The target was a DUF2283 domain-containing protein from Methanobrevibacter.

Target sequence: MKDNSAVDYKYDSSADVLAVKVKRDFSYHETIEMDEGILLDFDVNNVPISLEVLDASKRFNVPKYSLHNLFSFNMNVCVNDDCIKIDVTIGVSIHNKQKDSVLSSLINNYANIPNMETELVTA

Starting nanobody sequence: EVQLVESGGGLVQPGRSLTLSCAASGFTLSNYLSGWYRQAPGKQRELVAAIRARRISYADSVKGRFTISRDNAKNSIYLQMNSLRPEDTALYYCAALRLWFWDLSYWGQGTQVTVSS

All structures and effects on binding were predicted computationally, and none was measured experimentally.

## Mutant 1: Y32F+L33W+A53N

Y32F+L33W+A53N greatly reduced predicted binding relative to the starting nanobody, which served as the first reference. In that binder, numbered sequentially along the chain, CDR1 residues Tyr32 and Leu33 lay against target Leu39 and Val17, respectively, while Ala53 of CDR2 grazed target Ala15 and Asp55. The mutant could not be placed reliably on the target, and no single edit could be blamed.

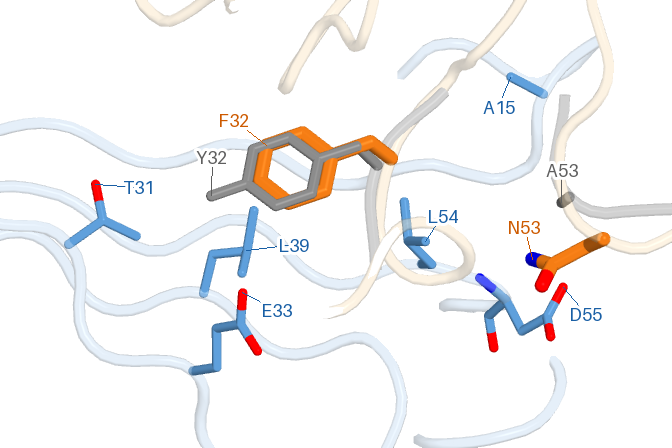
Y32F and A53N overlaid on the reference pose near target Ala15, Leu39 and Asp55, with old side chains gray, new ones orange and target residues blue. Dashes in these pictures mark polar contacts in a single prediction; some don't hold up in repeat predictions, and the text doesn't count them.

## Mutant 2: L33I+W100E+L104F

Predicted affinity was lower with L33I+W100E+L104F. The binder's Trp100, in CDR3, had covered target strand residues Asp8 to Lys10 and Ala19 to Lys21, while its Leu33 and Leu104 met target Val17 and Tyr28. Glutamate would replace a broad aromatic surface with a negative charge near target Asp8. This was a plausible cost, although the mutant's pose was uncertain and the other edits may have contributed.

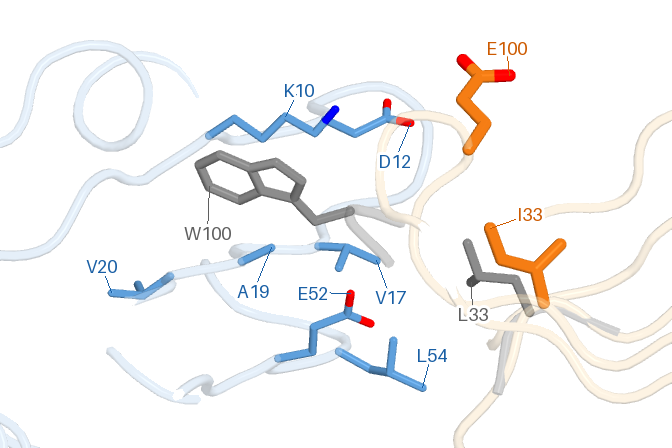
W100E and L33I superimposed on the reference pose, with target Lys10, Val17, Ala19 and Val20.

## Mutant 3: T28K+F101Y+L104W

T28K+F101Y+L104W was predicted to diminish binding. In the reference, binder Thr28 hydrogen-bonded to target Glu33, binder Phe101 sat among target Lys21, Phe26 and Ser50, and binder Leu104 rested on target Tyr28. Each edit enlarged a side chain already in contact, so crowding was possible, but there was no dependable model of the complex to confirm it.

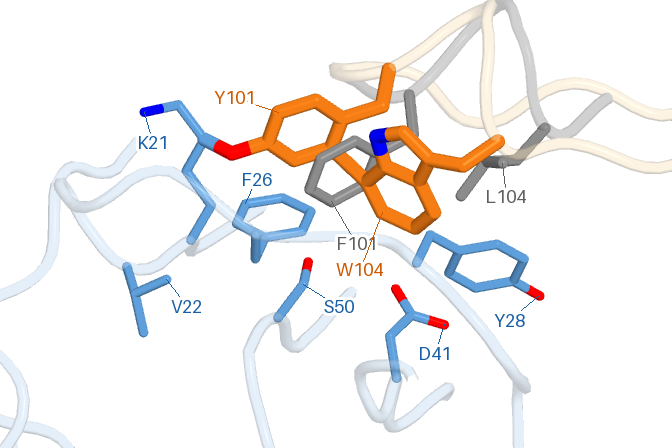
F101Y and L104W beside target Lys21, Phe26, Tyr28 and Ser50.

## Mutant 4: S30F

S30F improved predicted binding, and this mutant became the reference. Ser30, in the binder's CDR1, had made only glancing contact with target Leu54, and phenylalanine did the same. A more hydrophobic side chain may have suited the neighbourhood of that leucine, but the contacts themselves did not explain the gain.

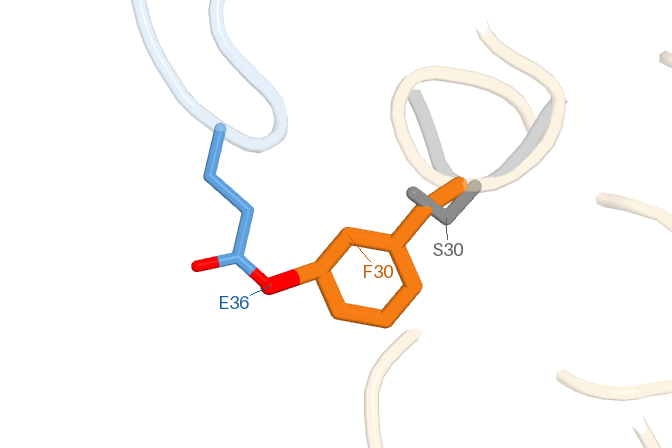
S30F shown with target Glu36.

## Mutant 5: L104W

With L104W alone, the nanobody was far less likely to bind, by the model. Binder Leu104 had leaned on the ring of target Tyr28, whereas the tryptophan variant found no well-defined binding position. The site probably had room for a compact aliphatic group but accommodated a rigid indole poorly, even with an aromatic partner nearby.

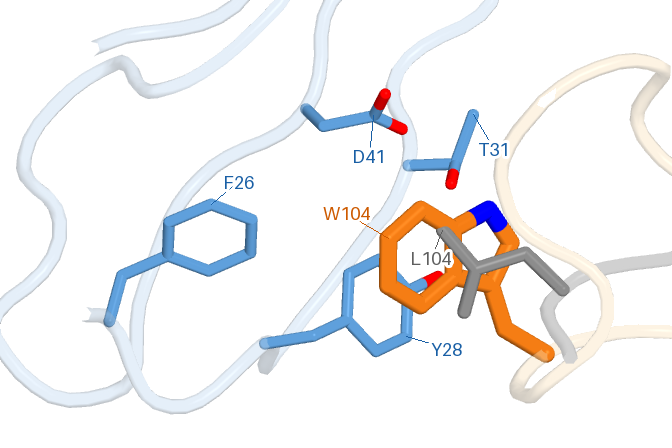
L104W near target Phe26, Tyr28, Thr31 and Asp41.

## Mutant 6: T28Q

T28Q lowered predicted affinity. Binder Thr28 had held target Glu33 through both a backbone and a side-chain hydrogen bond. Glutamine kept the backbone bond and lay against the glutamate, but the side-chain bond was lost. Although an amide can also donate hydrogen bonds, the short reach of the threonine hydroxyl appeared better matched to this carboxylate.

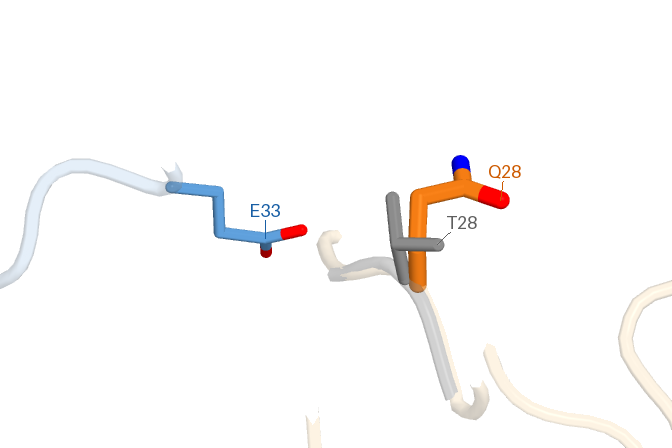
T28Q next to target Glu33.

## Mutant 7: F30I+Y32R+L99Y

Predicted binding fell sharply for F30I+Y32R+L99Y. Binder Leu99 had nestled among target Lys10, Asp12, Val17 and Ala19, with a backbone hydrogen bond to target Glu52. The binder's Tyr32 had covered target Leu39, and its Phe30 had contributed little contact. Tyrosine may have been too large at position 99, or arginine too polar at 32, but the edits were not separated and no trustworthy pose emerged.

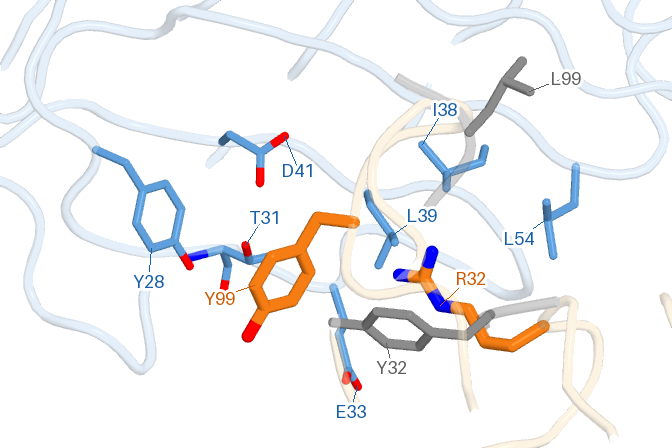
L99Y and Y32R laid over the reference pose, with target Glu33, Leu39, Asp41 and Leu54.

## Mutant 8: R52A+R55F+W100S

The combination R52A+R55F+W100S gave a much lower predicted affinity. In the binder's CDR2, Arg52 had touched target Ala15, and Arg55 had hydrogen-bonded to the backbone of target Ser14 while lying near the like charge of target Lys64. Serine could hardly replace the broad strand coverage of binder Trp100, making that edit a reasonable suspect. The new contacts could not be established, however, and the effects of the arginine edits remained unresolved.

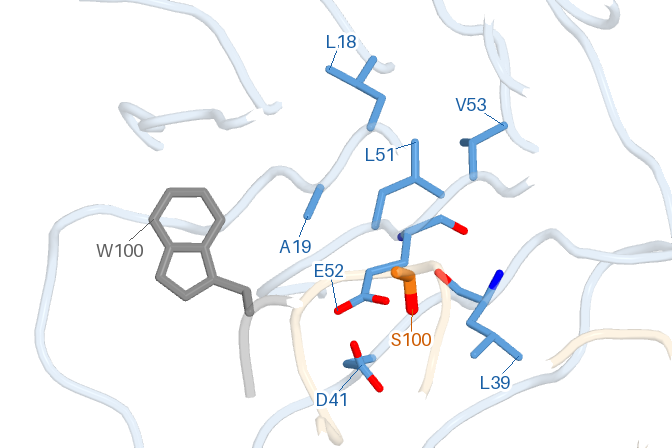
W100S mapped onto the reference pose, with target Ala19, Leu39, Asp41 and Glu52.

## Mutant 9: R98I

R98I was predicted to diminish binding severely. Arg98, in the binder's CDR3, had formed salt bridges with target Asp41 and Glu52 while lying along target Leu39. Isoleucine offered hydrophobic surface but neither the charge nor the length to engage this acidic pair. The mutant yielded no convincing complex, and loss of the salt bridges was the likeliest reason.

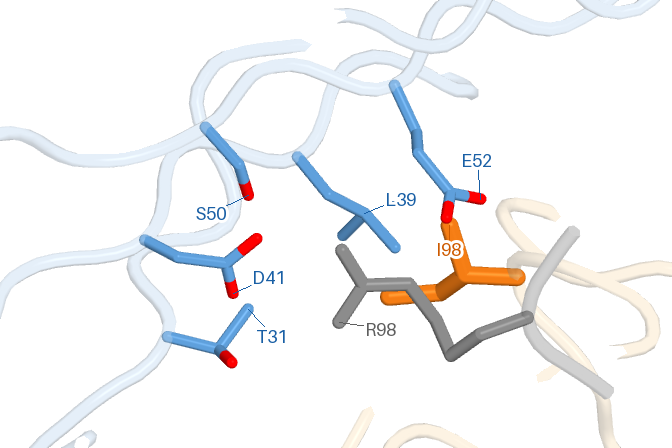
R98I overlaid on the reference pose among target Leu39, Asp41 and Glu52.

## Mutant 10: L99P

L99P left predicted binding greatly reduced. Binder Leu99 had combined side-chain contact around target Val17 and Ala19 with a backbone hydrogen bond to target Glu52. Proline lacks an amide hydrogen, restricts the backbone and reaches less far than leucine, so it could have disturbed both interactions. The modelled arrangement was too uncertain to distinguish these effects.

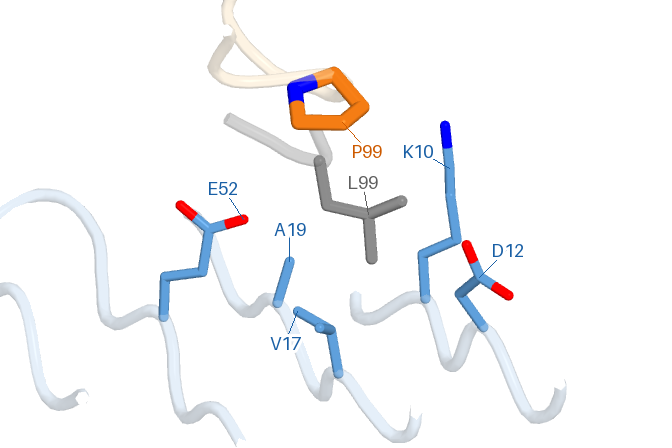
L99P with target Lys10, Asp12, Val17, Ala19 and Glu52.

## Mutant 11: F101Y

By the model, F101Y made the nanobody less likely to bind. Binder Tyr101 met the same target residues as the phenylalanine had, namely Lys21, Phe26 and Ser50, so no lost contact accounted for the decline. One possibility was that the added hydroxyl was partly buried without a compensating hydrogen bond.

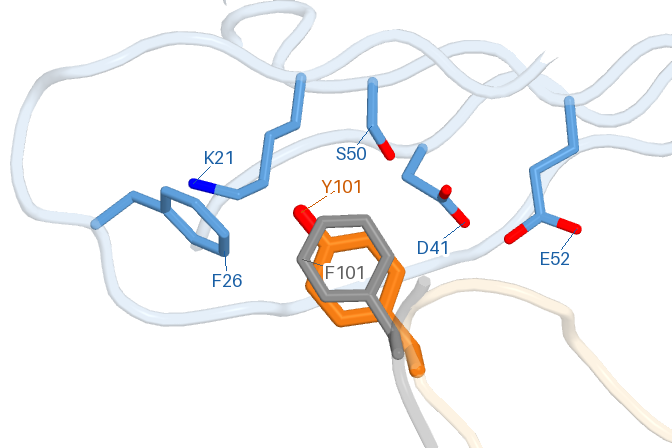
F101Y among target Lys21, Phe26 and Ser50.

## Mutant 12: F27V+R52E+F101R

A large drop in predicted affinity followed F27V+R52E+F101R. Binder Phe27 had only brushed target Glu33, and binder Arg52 had rested on target Ala15. At position 101, arginine exchanged the binder's aromatic ring for a positive charge that would lie near target Lys21. Repulsion there was conceivable, but with simultaneous edits and no reliable pose, the cause stayed open.

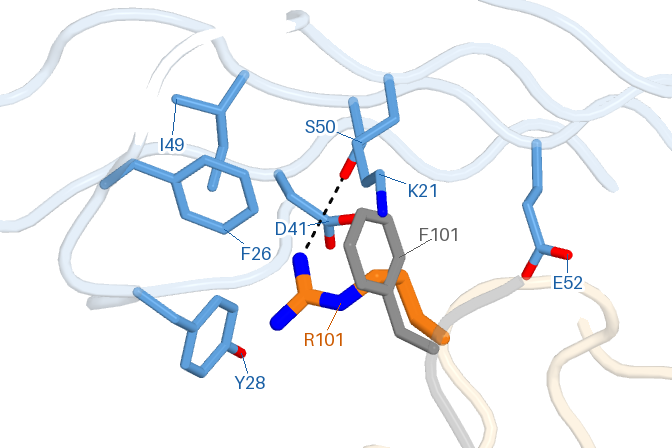
F101R near target Lys21, Phe26, Tyr28 and Ser50.

## Mutant 13: F101G

F101G strongly reduced predicted binding. Glycine removed the binder side chain that had filled the space by target Lys21, Phe26 and Ser50, and the model no longer settled on a clear complex. Added flexibility in CDR3 may also have mattered. Together with the smaller penalty for tyrosine, this suggested that the site preferred a nonpolar aromatic ring.

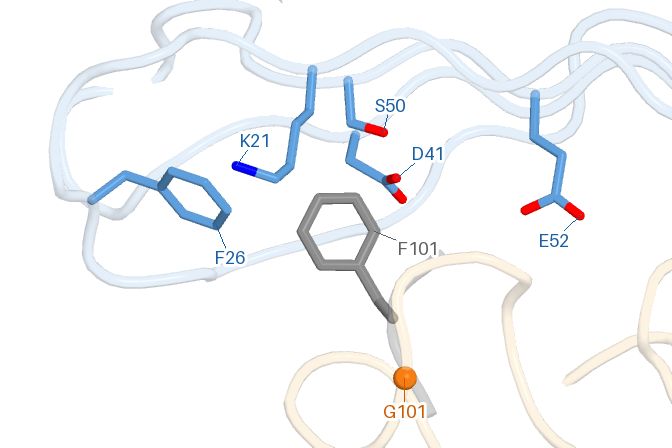
F101G shown with target Lys21, Phe26 and Ser50.

## Mutant 14: R54H+R98K+F101Y

The mutant carrying R54H+R98K+F101Y was much less likely to bind, according to the model. Binder Arg54 had been close to target Lys58, but any relief of that repulsion was outweighed. F101Y had already been unfavorable alone, and lysine at binder position 98, though still positive, may have bridged target Asp41 and Glu52 less well than a guanidinium group. No credible pose was available to test this reading.

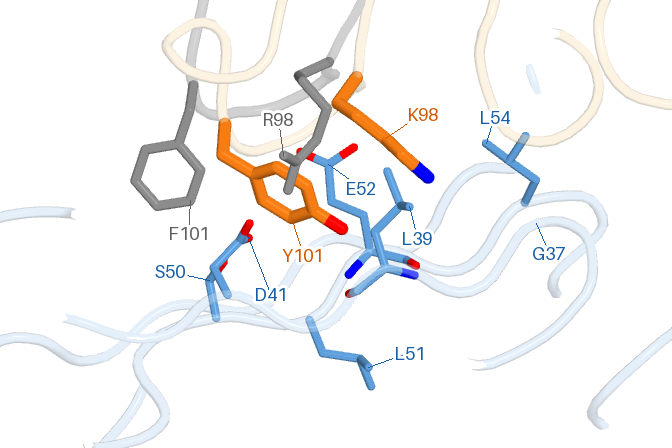
R98K and F101Y superimposed on the reference pose, with target Leu39, Asp41, Ser50 and Glu52.

## Mutant 15: F30I+A53F+R55E

F30I+A53F+R55E was predicted to boost binding, and all three edits were carried into the new reference. Binder Ile30 now lay against target Glu36. Where binder Ala53 had met only target Asp55, phenylalanine also reached target Glu36, Gly37 and Leu54, although binder Asn31 stopped resting against that glycine.

The edit at binder position 55 gave up a hydrogen bond to the backbone of target Ser14, but removed a positive charge near target Lys64 and left glutamate skimming target Lys58. Broader loop coverage and a better charge match with these helical lysines could each have helped, and their shares could not be separated.

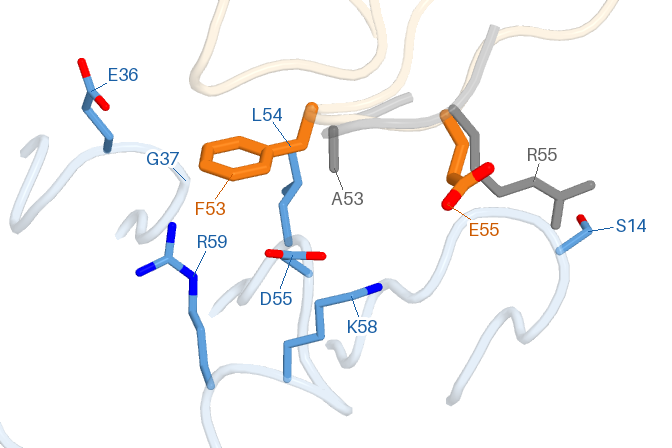
R55E and A53F with target Ser14, Glu36, Leu54, Asp55 and Lys58.

## Mutant 16: L33F+L99F+W100T

Predicted binding was reduced by L33F+L99F+W100T. Binder Leu33 had touched target Val17 and Leu54, whereas phenylalanine found no consistent partner. Binder Phe99 kept the backbone bond to target Glu52 and the contact with Val17, but traded target Lys10, Asp12 and Ala19 for Ala15 and Glu52. Binder Thr100 retained only target Ala19 from the tryptophan's footprint and lost its backbone bond.

Nearby, binder Phe101 left target Phe26 and Ser50 for Tyr9 and Lys10, and binder Trp102 reached target Lys21. CDR3 thus appeared to shift into the vacated space without fully compensating.

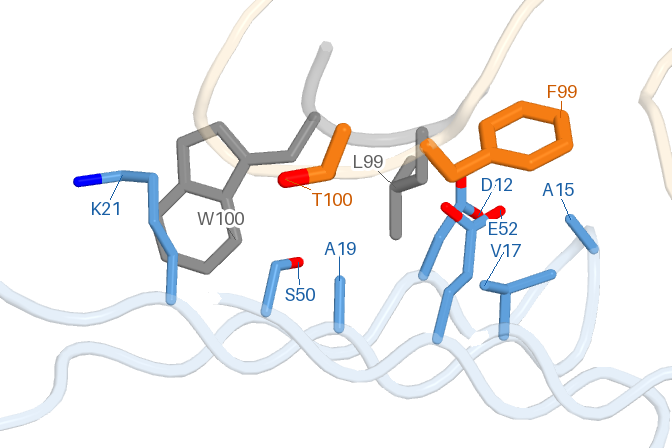
L99F and W100T beside target Ala15, Val17, Ala19 and Glu52.

## Mutant 17: R52A

Predicted affinity was much higher with R52A, which was retained. Binder Arg52 had contacted target Ala15, and alanine kept that contact while adding target Leu54. The binder's Leu33 and Glu55 also gained contact with target Ala15, and the latter with target Asp16. Binder Arg54 was no longer near the like charge of target Lys58, while binder Phe53 lost target Gly37.

Removing a long, charged side chain probably let CDR2 settle closer to the target. The same edit had been present in mutant 8, where the accompanying edits or the different background may have hidden its benefit.

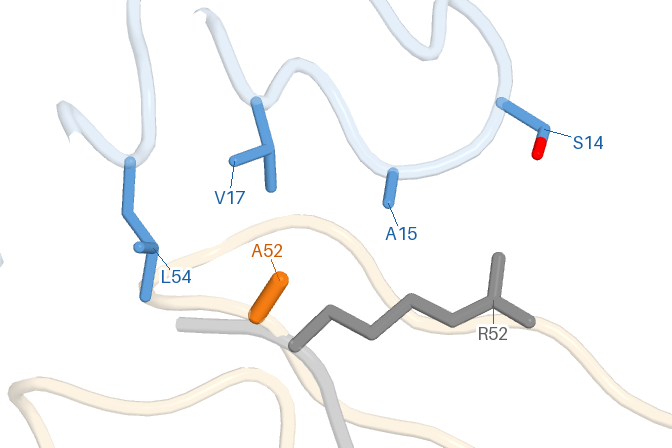
R52A near target Ser14, Ala15, Val17 and Leu54.

## The resulting design and its interface

Mutant 17 was the best design overall. It differed from the start by S30I+R52A+A53F+R55E, had greatly improved predicted binding, and formed a confidently modelled interface.

Final sequence: EVQLVESGGGLVQPGRSLTLSCAASGFTLINYLSGWYRQAPGKQRELVAAIAFREISYADSVKGRFTISRDNAKNSIYLQMNSLRPEDTALYYCAALRLWFWDLSYWGQGTQVTVSS

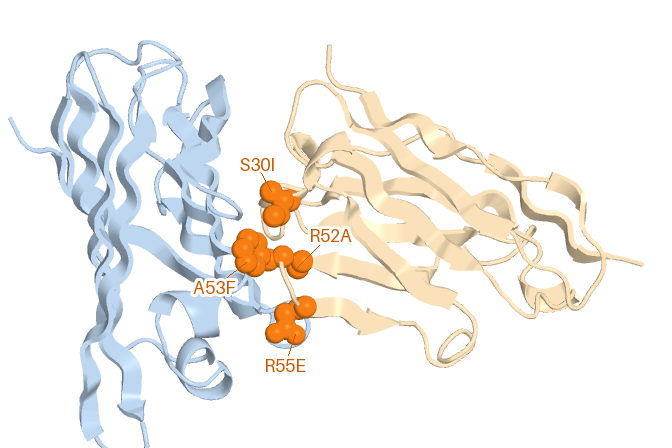
The whole final complex, with the target pale blue, the binder pale orange and side chains that differ from the start as orange spheres.

The predictions favored a binder whose CDR3 carried the interface across the target's strands. This meant arginine at 98 for target Asp41 and Glu52, leucine at 99 and tryptophan at 100 for broad contact and backbone bonds to target Glu52, phenylalanine at 101 beside target Phe26, and leucine at 104 against target Tyr28. In CDR1, they favored a short hydrogen-bonding threonine at 28 for target Glu33. Binder Asn31, Tyr32 and Leu33 supplied further contacts, though none was edited alone.

In CDR2, the clearest preference was for a small side chain at 52, next to target Ala15 and Leu54. An aromatic ring at 53, a hydrophobic residue at nearby position 30 and glutamate at 55 were favored as a group. That glutamate ultimately formed a salt bridge with target Lys64, despite lying near target Asp16 and Asp55, while binder Arg54 paired with the latter aspartate. The predictions argued against removing the charge at 98, placing proline at 99, deleting or hydroxylating the ring at 101, lengthening 28 or placing tryptophan at 104, and, from combined edits only, against shrinking the binder's Trp100.